# Side-chain swaps in a nanobody against dihydroneopterin aldolase

This site on dihydroneopterin aldolase posed a mixed chemical problem. Its helices and loops presented both aliphatic side chains, which favor burial, and glutamates, which are costly to remove from water without a polar partner.

Target sequence: MADDKIILTGMLFYGHHGVTDEEQRLGQRFLVDVELETDTRAAGQRDDITQAVNYAAVYLSTKEVVEGESRRLIEAVAEGIASRILEEQPVRGARVRVTKPSPPIPGAVLSGAAVEIYRRGEVVGKPQKETLDGEKTTAV

Starting nanobody: QLQLVESGGGLVQAGGSMRLSCAASGTIFLYYMGWHRQAPGKQRELVAKIRGRRATYDDSVKGRFTISRDNTKNTVYLQMNSLKVEDTAVYYCAAVAILNGDLDYWGQGTQVTVSS

Predicted starting complex, target first:
């Protein structure tokens, strides 16, 4: 079994997640780190992009979650990122860390508040059919 | 510049099946792919899209249509089952560049006609 990973670090976005009205209205920065467990040998040995995890697609999906619908909890943001990535990419698992670098905690002196989760991918089968409701209005 | 060419359209009786193909002139790995349709006198509507292995469908076709992609053949498919007269339209393949969502490409379309 391969223990390889694809890693995206330090992805910085502006989002409107939080329980306070200020967080939801004004927004703040969110830092995201992602590690995907997958076998990279076929892609690496053949230099074949069709065998690779598309980390640009991973970045875009992460961006869409963080910049999209407001969630109250960064736990929910992390779940949304993990769920989206695992639905789209044929990886064994995803580790997602979501950080508020400047969390609105009165009087606190710290460099951030974060959640980190790990979710295992399902055995690959045909995806359940999903509705287009709530999706962005793009060509695809 | 990505070129998309649809094929597989034609006449089919209601309740029948048909498979559309969309051949791309280059790698589709860097694109999200989908199918739109336009019935006479109506606006073009998104029918199905696929991002990686995640497929998403309009409610009107959910359970009857299946989108798939083959990155090694640079081809996208739309399997259409249990066809209805309402599915009559020109079907268009579409691609959106993952790295630049403002870049989209369209095929010229293939006619699907479902007779009662």
């Amino acid at each position: 079994m391969a223990d390889d990973k694809i890693i995206l670090t330090g992805m910085l976005f502006y989002g409107h997640h939080g329980v306070t009205d200020e967080e939801q209205r004004l927004g703040q920065r969110f830092l995201v780190d992602v590690e995907l467990e997958t076998d990279t040998r076929a892609a690496g040995q053949r230099d074949d992009i069709t065998q690779a995890v598309n980390y640009a697609a991973v970045y875009l999906s992460t961006k869409e979650v963080v910049e999209g619908e407001s969630r109250r909890l960064i736990e929910a943001v992390a779940e949304g990122i993990a769920s989206r990535i695992l639905e789209e990419q044929p990886v064994r698992g995803a580790r997602v860390r979501v950080t508020k670098p400047s969390p609105p905690i009165p009087g606190a002196v710290l460099s951030g508040a974060a959640v980190e989760i790990y979710r295992r991918g399902e055995v690959v089968g045909k995806p359940q059919k999903e509705t287009l409701d709530g999706e962005k209005t793009t060509a695809v | 510049q990505l070129q998309l060419v649809e094929s597989g359209g034609g006449l089919v009786q209601a309740g029948g099946s048909m498979r559309l193909s969309c051949a791309a002139s280059g790698t589709i790995f860097l694109y999200y792919m989908g199918w739109h349709r336009q019935a006479p006198g109506k606006q073009r509507e998104l029918v199905a899209k696929i991002r990686g292995r995640r497929a998403t469908y309009d409610d009107s076709v959910k359970g009857r249509f299946t989108i798939s992609r083959d990155n090694t053949k640079n081809t996208v498919y739309l399997q259409m089952n249990s066809l209805k007269v309402e599915d009559t339209a020109v079907y268009y393949c579409a691609a959106v560049a993952i790295l630049n969502g403002d870049l989209d490409y369209w095929g010229q379309g293939t006619q699907v006609t479902v007779s009662s």

All structures and outcomes below were computed rather than measured, and real binding may differ. Numbering is sequential along each chain and follows no antibody scheme. Each step modified the parent sequence, meaning the best design up to that point.

## 1. R51T, A55P and I98L

In the binder's CDR2, Arg51 formed a salt bridge with target Glu64, and Ala55 grazed target Gln128 and Glu130. In CDR3, Ile98 rested on target Ala56 and Ala57. The variant was dropped, with far worse predicted binding. It had no reliable pose to show which swap was responsible.

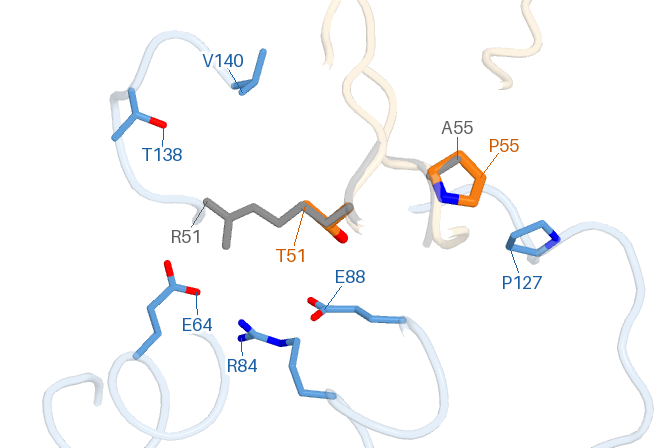
R51T and A55P overlaid on the parent pose, with old side chains gray, new ones orange and target residues, including Glu64 and Glu88, blue. Dashes in these pictures mark polar contacts in a single prediction; the description keeps to bonds found in a majority of the models.

## 2. R51Y

Besides pairing with target Glu64, binder Arg51 lay against target Glu88, near the like-charged Arg84. For this binder, R51Y was predicted to hinder binding severely. No dependable pose emerged, suggesting that a neutral ring could not replace the flexible cation.

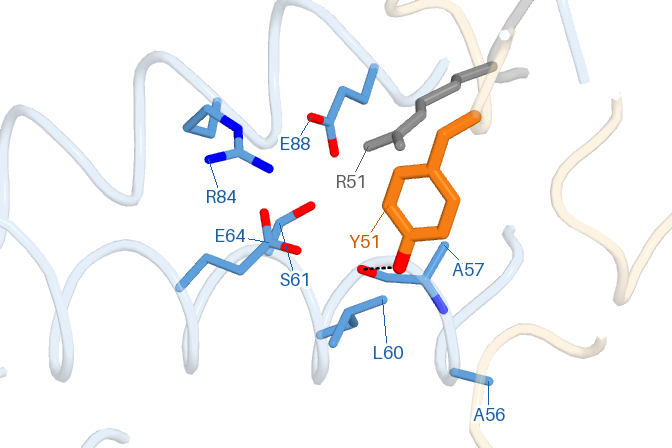
R51Y near target Leu60, Glu64 and Glu88.

## 3. R51Q, D58N and A94V

These swaps replaced the binder's salt-bridging Arg51, its Asp58, which brushed target Leu132, and its Ala94, which brushed target Ala139 and Val140. Following them, the target was expected to be bound worse than by the parent sequence. The pose shifted, Gln51 scarcely reached target Glu88, and the other new residues lacked steady contacts. The missing salt bridge probably contributed.

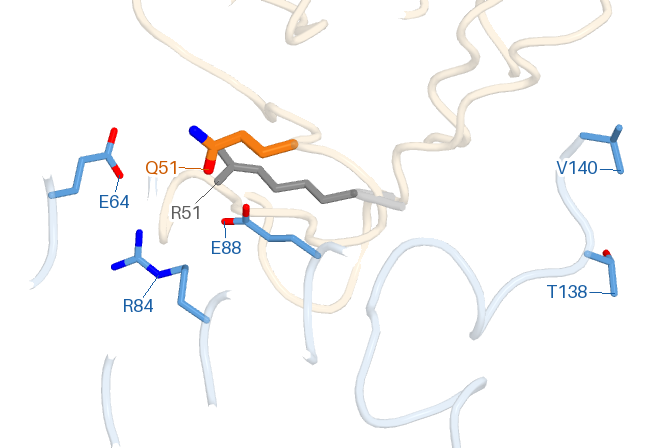
R51Q near target Glu64, Arg84 and Glu88.

## 4. L30F, R53I and R54K

Binder Leu30, in CDR1, grazed target Asn54. In CDR2, Arg53 hydrogen-bonded to the target backbone from Leu86 to Gln89, and Arg54 paired with several glutamates near target Arg84. Binding was expected to be stronger than the parent's, and all three swaps were retained.

Phe30 met target Ile49, Ile53 lay along target Glu87 to Pro90 with its backbone bond to Glu88 intact, and Lys54 paired with target Glu87 and Glu130. Added nonpolar burial may have outweighed the lost polar contacts, although no swap was isolated.

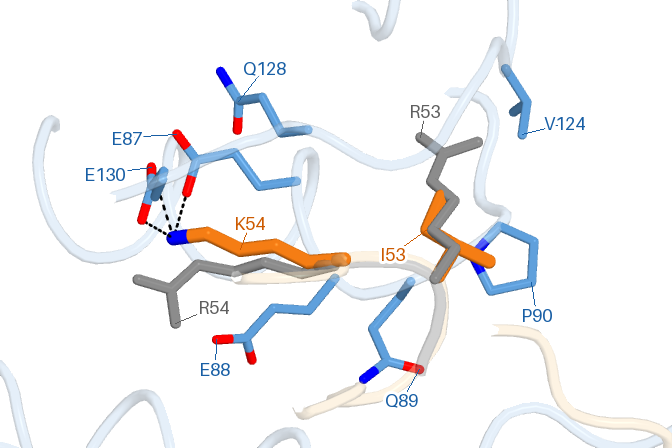
R53I and R54K near target Glu87, Glu88, Pro90 and Glu130.

## 5. G101V

Binder Gly101, in CDR3, had no persistent target contact. The G101V variant was kept, with better predicted binding. Val101 reached target Leu60 and Thr138, while binder Arg51 gained hydrogen bonds to target Thr138 and Val140. Covering the leucine with a nonpolar side chain plausibly helped.

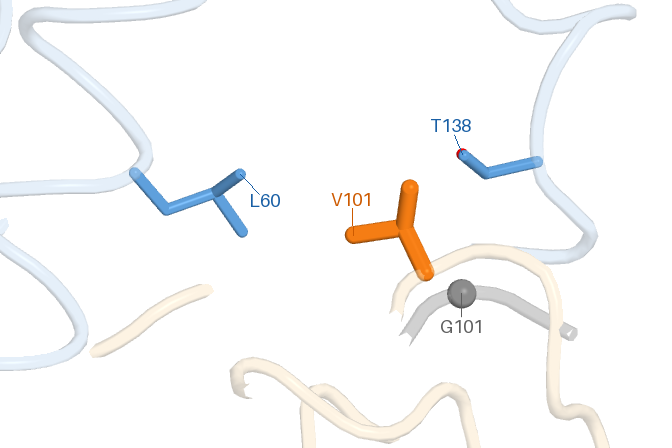
G101V beside target Leu60 and Thr138.

## 6. D104E

Binder Asp104, in CDR3, only skimmed target Ala139. D104E was modelled as roughly neutral for binding and was not retained. The longer Glu104 touched target Ala139 and hydrogen-bonded to target Thr138, but these contacts brought no evident benefit.

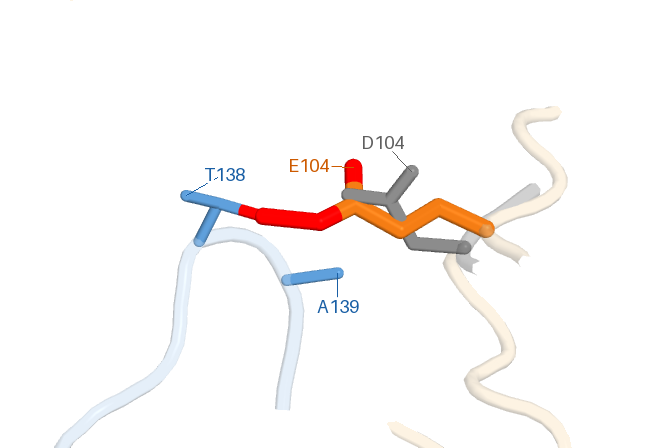
D104E beside target Thr138 and Ala139.

## 7. A95G

Binder Ala95, in CDR3, lightly touched target Val140. Following A95G, the target was predicted to be bound far worse, so alanine stayed. The pose shifted: binder Tyr31 gained contacts, but Phe29 lost target Asn54 and Phe30 lost target Ile49. The methyl group may have supported the loop's shape, since its direct contact hardly explained the loss.

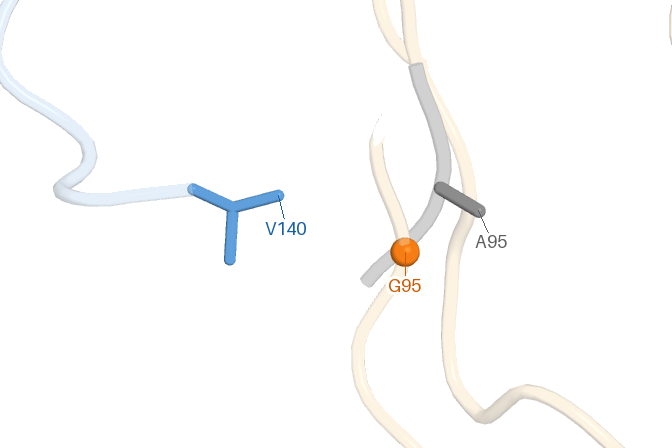
A95G beside target Val140.

## 8. I98L

Binder Ile98 now spanned target Ala56, Ala57 and Leu60. For the I98L variant, expected binding was weaker than the parent's. Leu98 retained only target Ala57, suggesting that the position of the side-chain branch mattered on this helix.

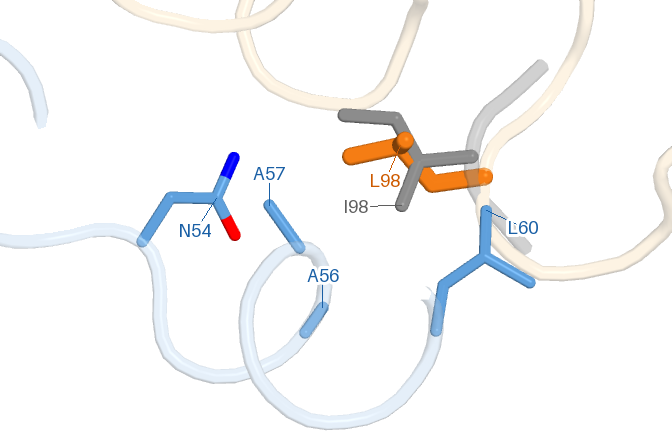
I98L against target Ala56, Ala57 and Leu60.

## 9. F29Q, G34L and A55V

Binder Phe29, in CDR1, lay against target Ile49 and Asn54, while binder Gly34 and Ala55 grazed target Val140 and Gln128, respectively. The variant was discarded, with far worse computed binding. Gln29 hydrogen-bonded to the backbone of target Ile49, but the pose moved and binder Phe30 lost target Ala56. Either the missing ring or added bulk elsewhere could have been responsible.

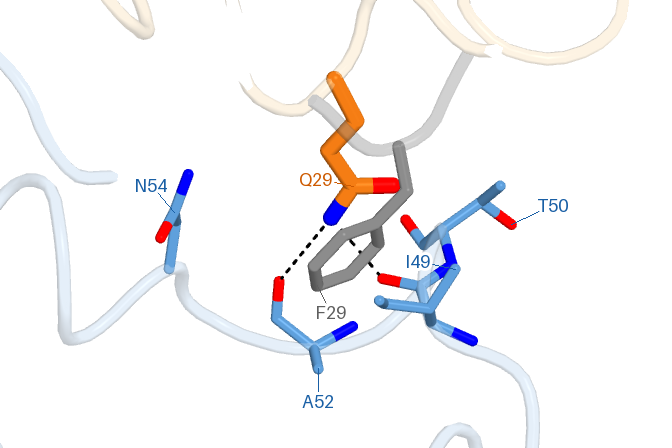
F29Q near target Ile49 and Asn54.

## 10. F29M, F30L and R51S

Both binder phenylalanines touched target Ile49, and binder Arg51 paired with target Glu64. Together, the swaps were predicted to hinder binding greatly. The nanobody could not be placed with confidence, perhaps because aromatic packing and charge pairing were removed at once.

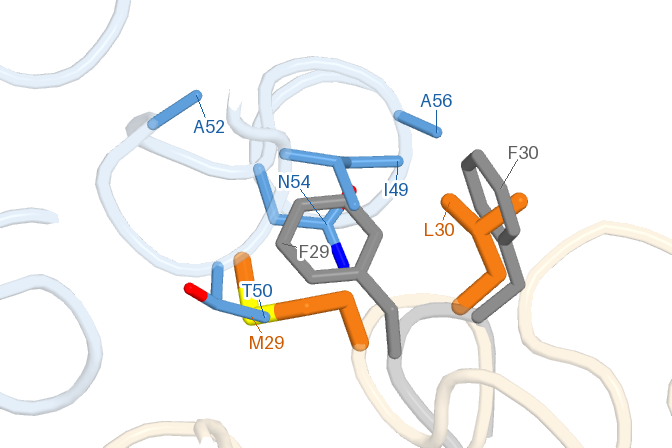
F29M and F30L near target Ile49, Asn54 and Ala56.

## 11. Y32N, G34A, A97S and V101T

In the binder's CDR1, Tyr32 contacted target Ala57 and Leu60, and Gly34 skimmed target Val140. In CDR3, Ala97 had no steady partner, and Val101 touched target Leu60 and Thr138. Following these swaps, the target was expected to be bound better, and the variant became the parent sequence.

Thr101 kept target Leu60, Asn32 only brushed it, and Ala34 and Ser97 made no lasting contact. In the shifted pose, binder Arg51 gained a salt bridge to target Glu88. This may have offset several lost contacts, but no single swap could be credited.

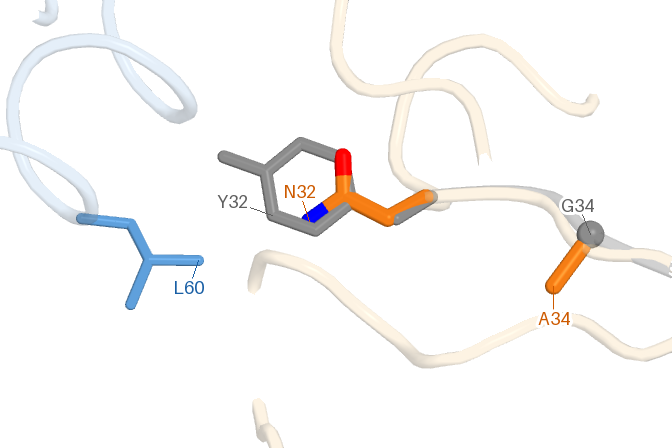
Y32N and G34A near target Leu60, with the earlier binder overlaid on the new pose.

## 12. R51Q, G52Q, I53R and K54R

All four CDR2 residues touched target Glu88, Gly52 only lightly. Binder Arg51 paired with target Glu64 and Glu88, and Lys54 with target Glu87. Binding was expected to be far weaker than the parent's. The pose moved, and although Gln52 hydrogen-bonded to target Asn54, those salt bridges disappeared, probably at a greater cost.

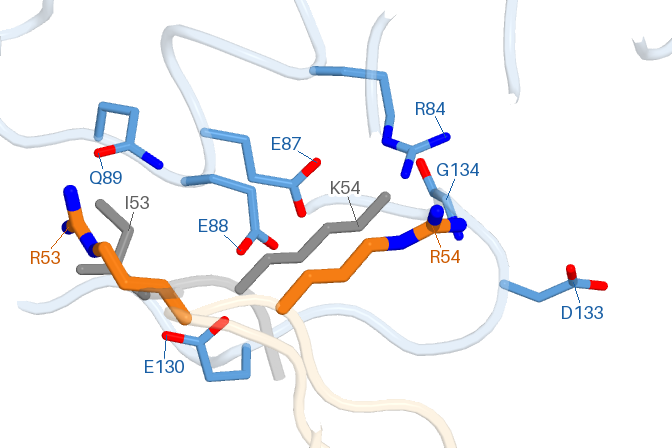
I53R and K54R near target Arg84, Glu87 and Glu88.

## 13. I98L

In the updated parent sequence, Ile98 still covered target Ala56, Ala57 and Leu60. The I98L variant was dropped, with worse predicted binding. The pose differed and Leu98 again kept only target Ala57, supporting a preference for isoleucine's shape.

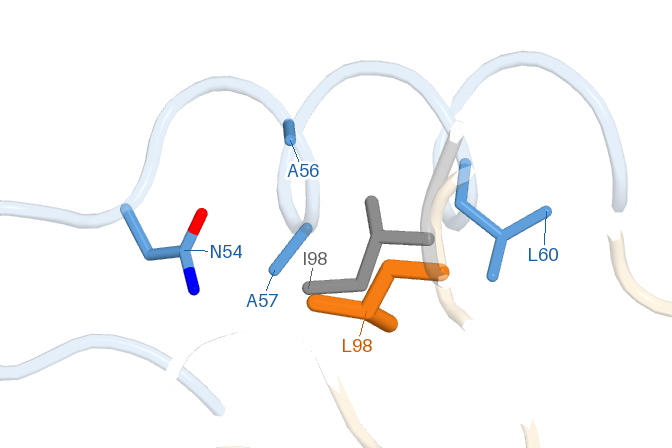
I98L near target Asn54, Ala56, Ala57 and Leu60.

## 14. K54H, I98Q and T101M

Binder Lys54 paired with target Glu87, while binder Ile98 and Thr101 shared target Leu60. For this binder, the combination was modelled to hinder binding markedly. His54 and Gln98 hydrogen-bonded to target Glu130 and Asn54, respectively, and Met101 kept target Leu60. The new bonds apparently could not repay the lost salt bridge and a polar group on a nonpolar patch.

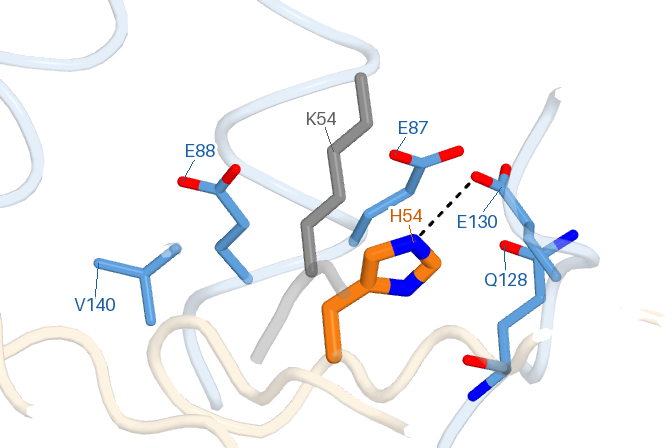
K54H near target Glu87, Gln128 and Glu130.

## 15. R51K, G52Q and K54R

Binder Arg51 and Lys54 engaged the target's glutamate cluster, and Gly52 grazed target Glu88. Following the swaps, the target was predicted to be bound far worse. No reliable pose was found despite the conserved charges, so cation geometry or the loss of glycine may have mattered.

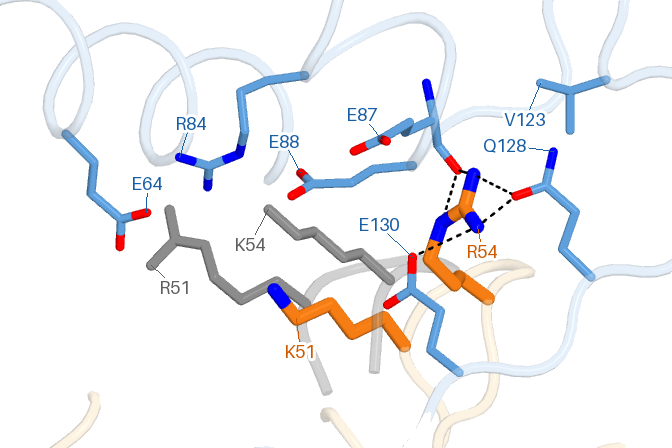
K54R and R51K near target Glu64, Glu87 and Glu88.

## 16. F29S, I53H and I98F

Binder Phe29 contacted target Ile49 and Asn54, Ile53 lined target Glu88 to Pro90, and Ile98 covered the patch around target Ala57. Expected binding was far weaker than the parent's. Without a credible pose, disruption of these three packing sites remained only a plausible explanation.

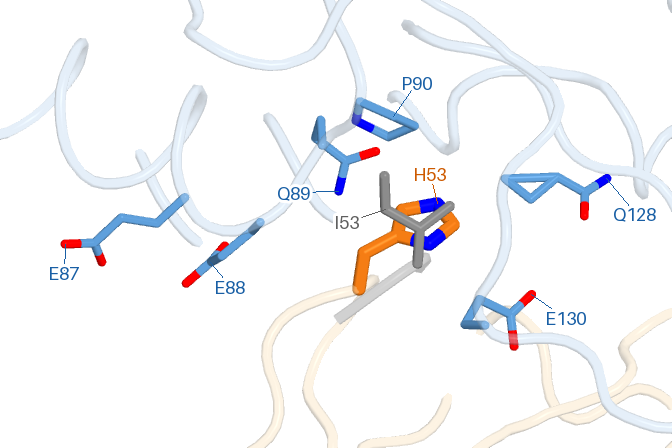
I53H near target Glu88, Gln89 and Pro90.

## What the target favored

The best design came from step 11, incorporated steps 4 and 5, and was predicted to bind far better than the start, with a confidently modelled interface.

Final sequence: QLQLVESGGGLVQAGGSMRLSCAASGTIFFYNMAWHRQAPGKQRELVAKIRGIKATYDDSVKGRFTISRDNTKNTVYLQMNSLKVEDTAVYYCAAVSILNTDLDYWGQGTQVTVSS

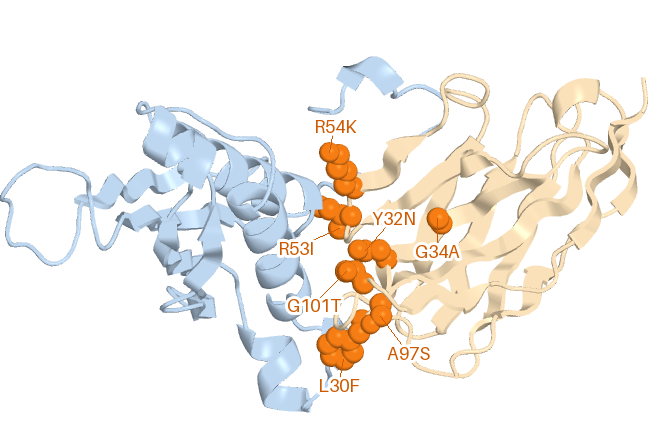
The final complex, with the target pale blue, the binder pale orange and side chains differing from the start as orange spheres.

The predictions favored cations facing target Glu64, Glu87 and Glu88, supplied by binder Arg51 and Lys54. Beside them, binder Ile53 combined packing with a backbone hydrogen bond. They also favored aromatic binder residues, Phe29 and Phe30, over target Ile49, and β-branched ones at target Leu60: Ile98, with valine or threonine at binder position 101. Single swaps supported the preferences at positions 51, 98 and 101, whereas the others rested on combined changes.

The predictions argued against replacing binder Arg51, exchanging Ile98 even for its isomer leucine, or reducing Ala95 to glycine. Extra hydrogen bonds did not rescue variants that gave up charge pairing or nonpolar fit.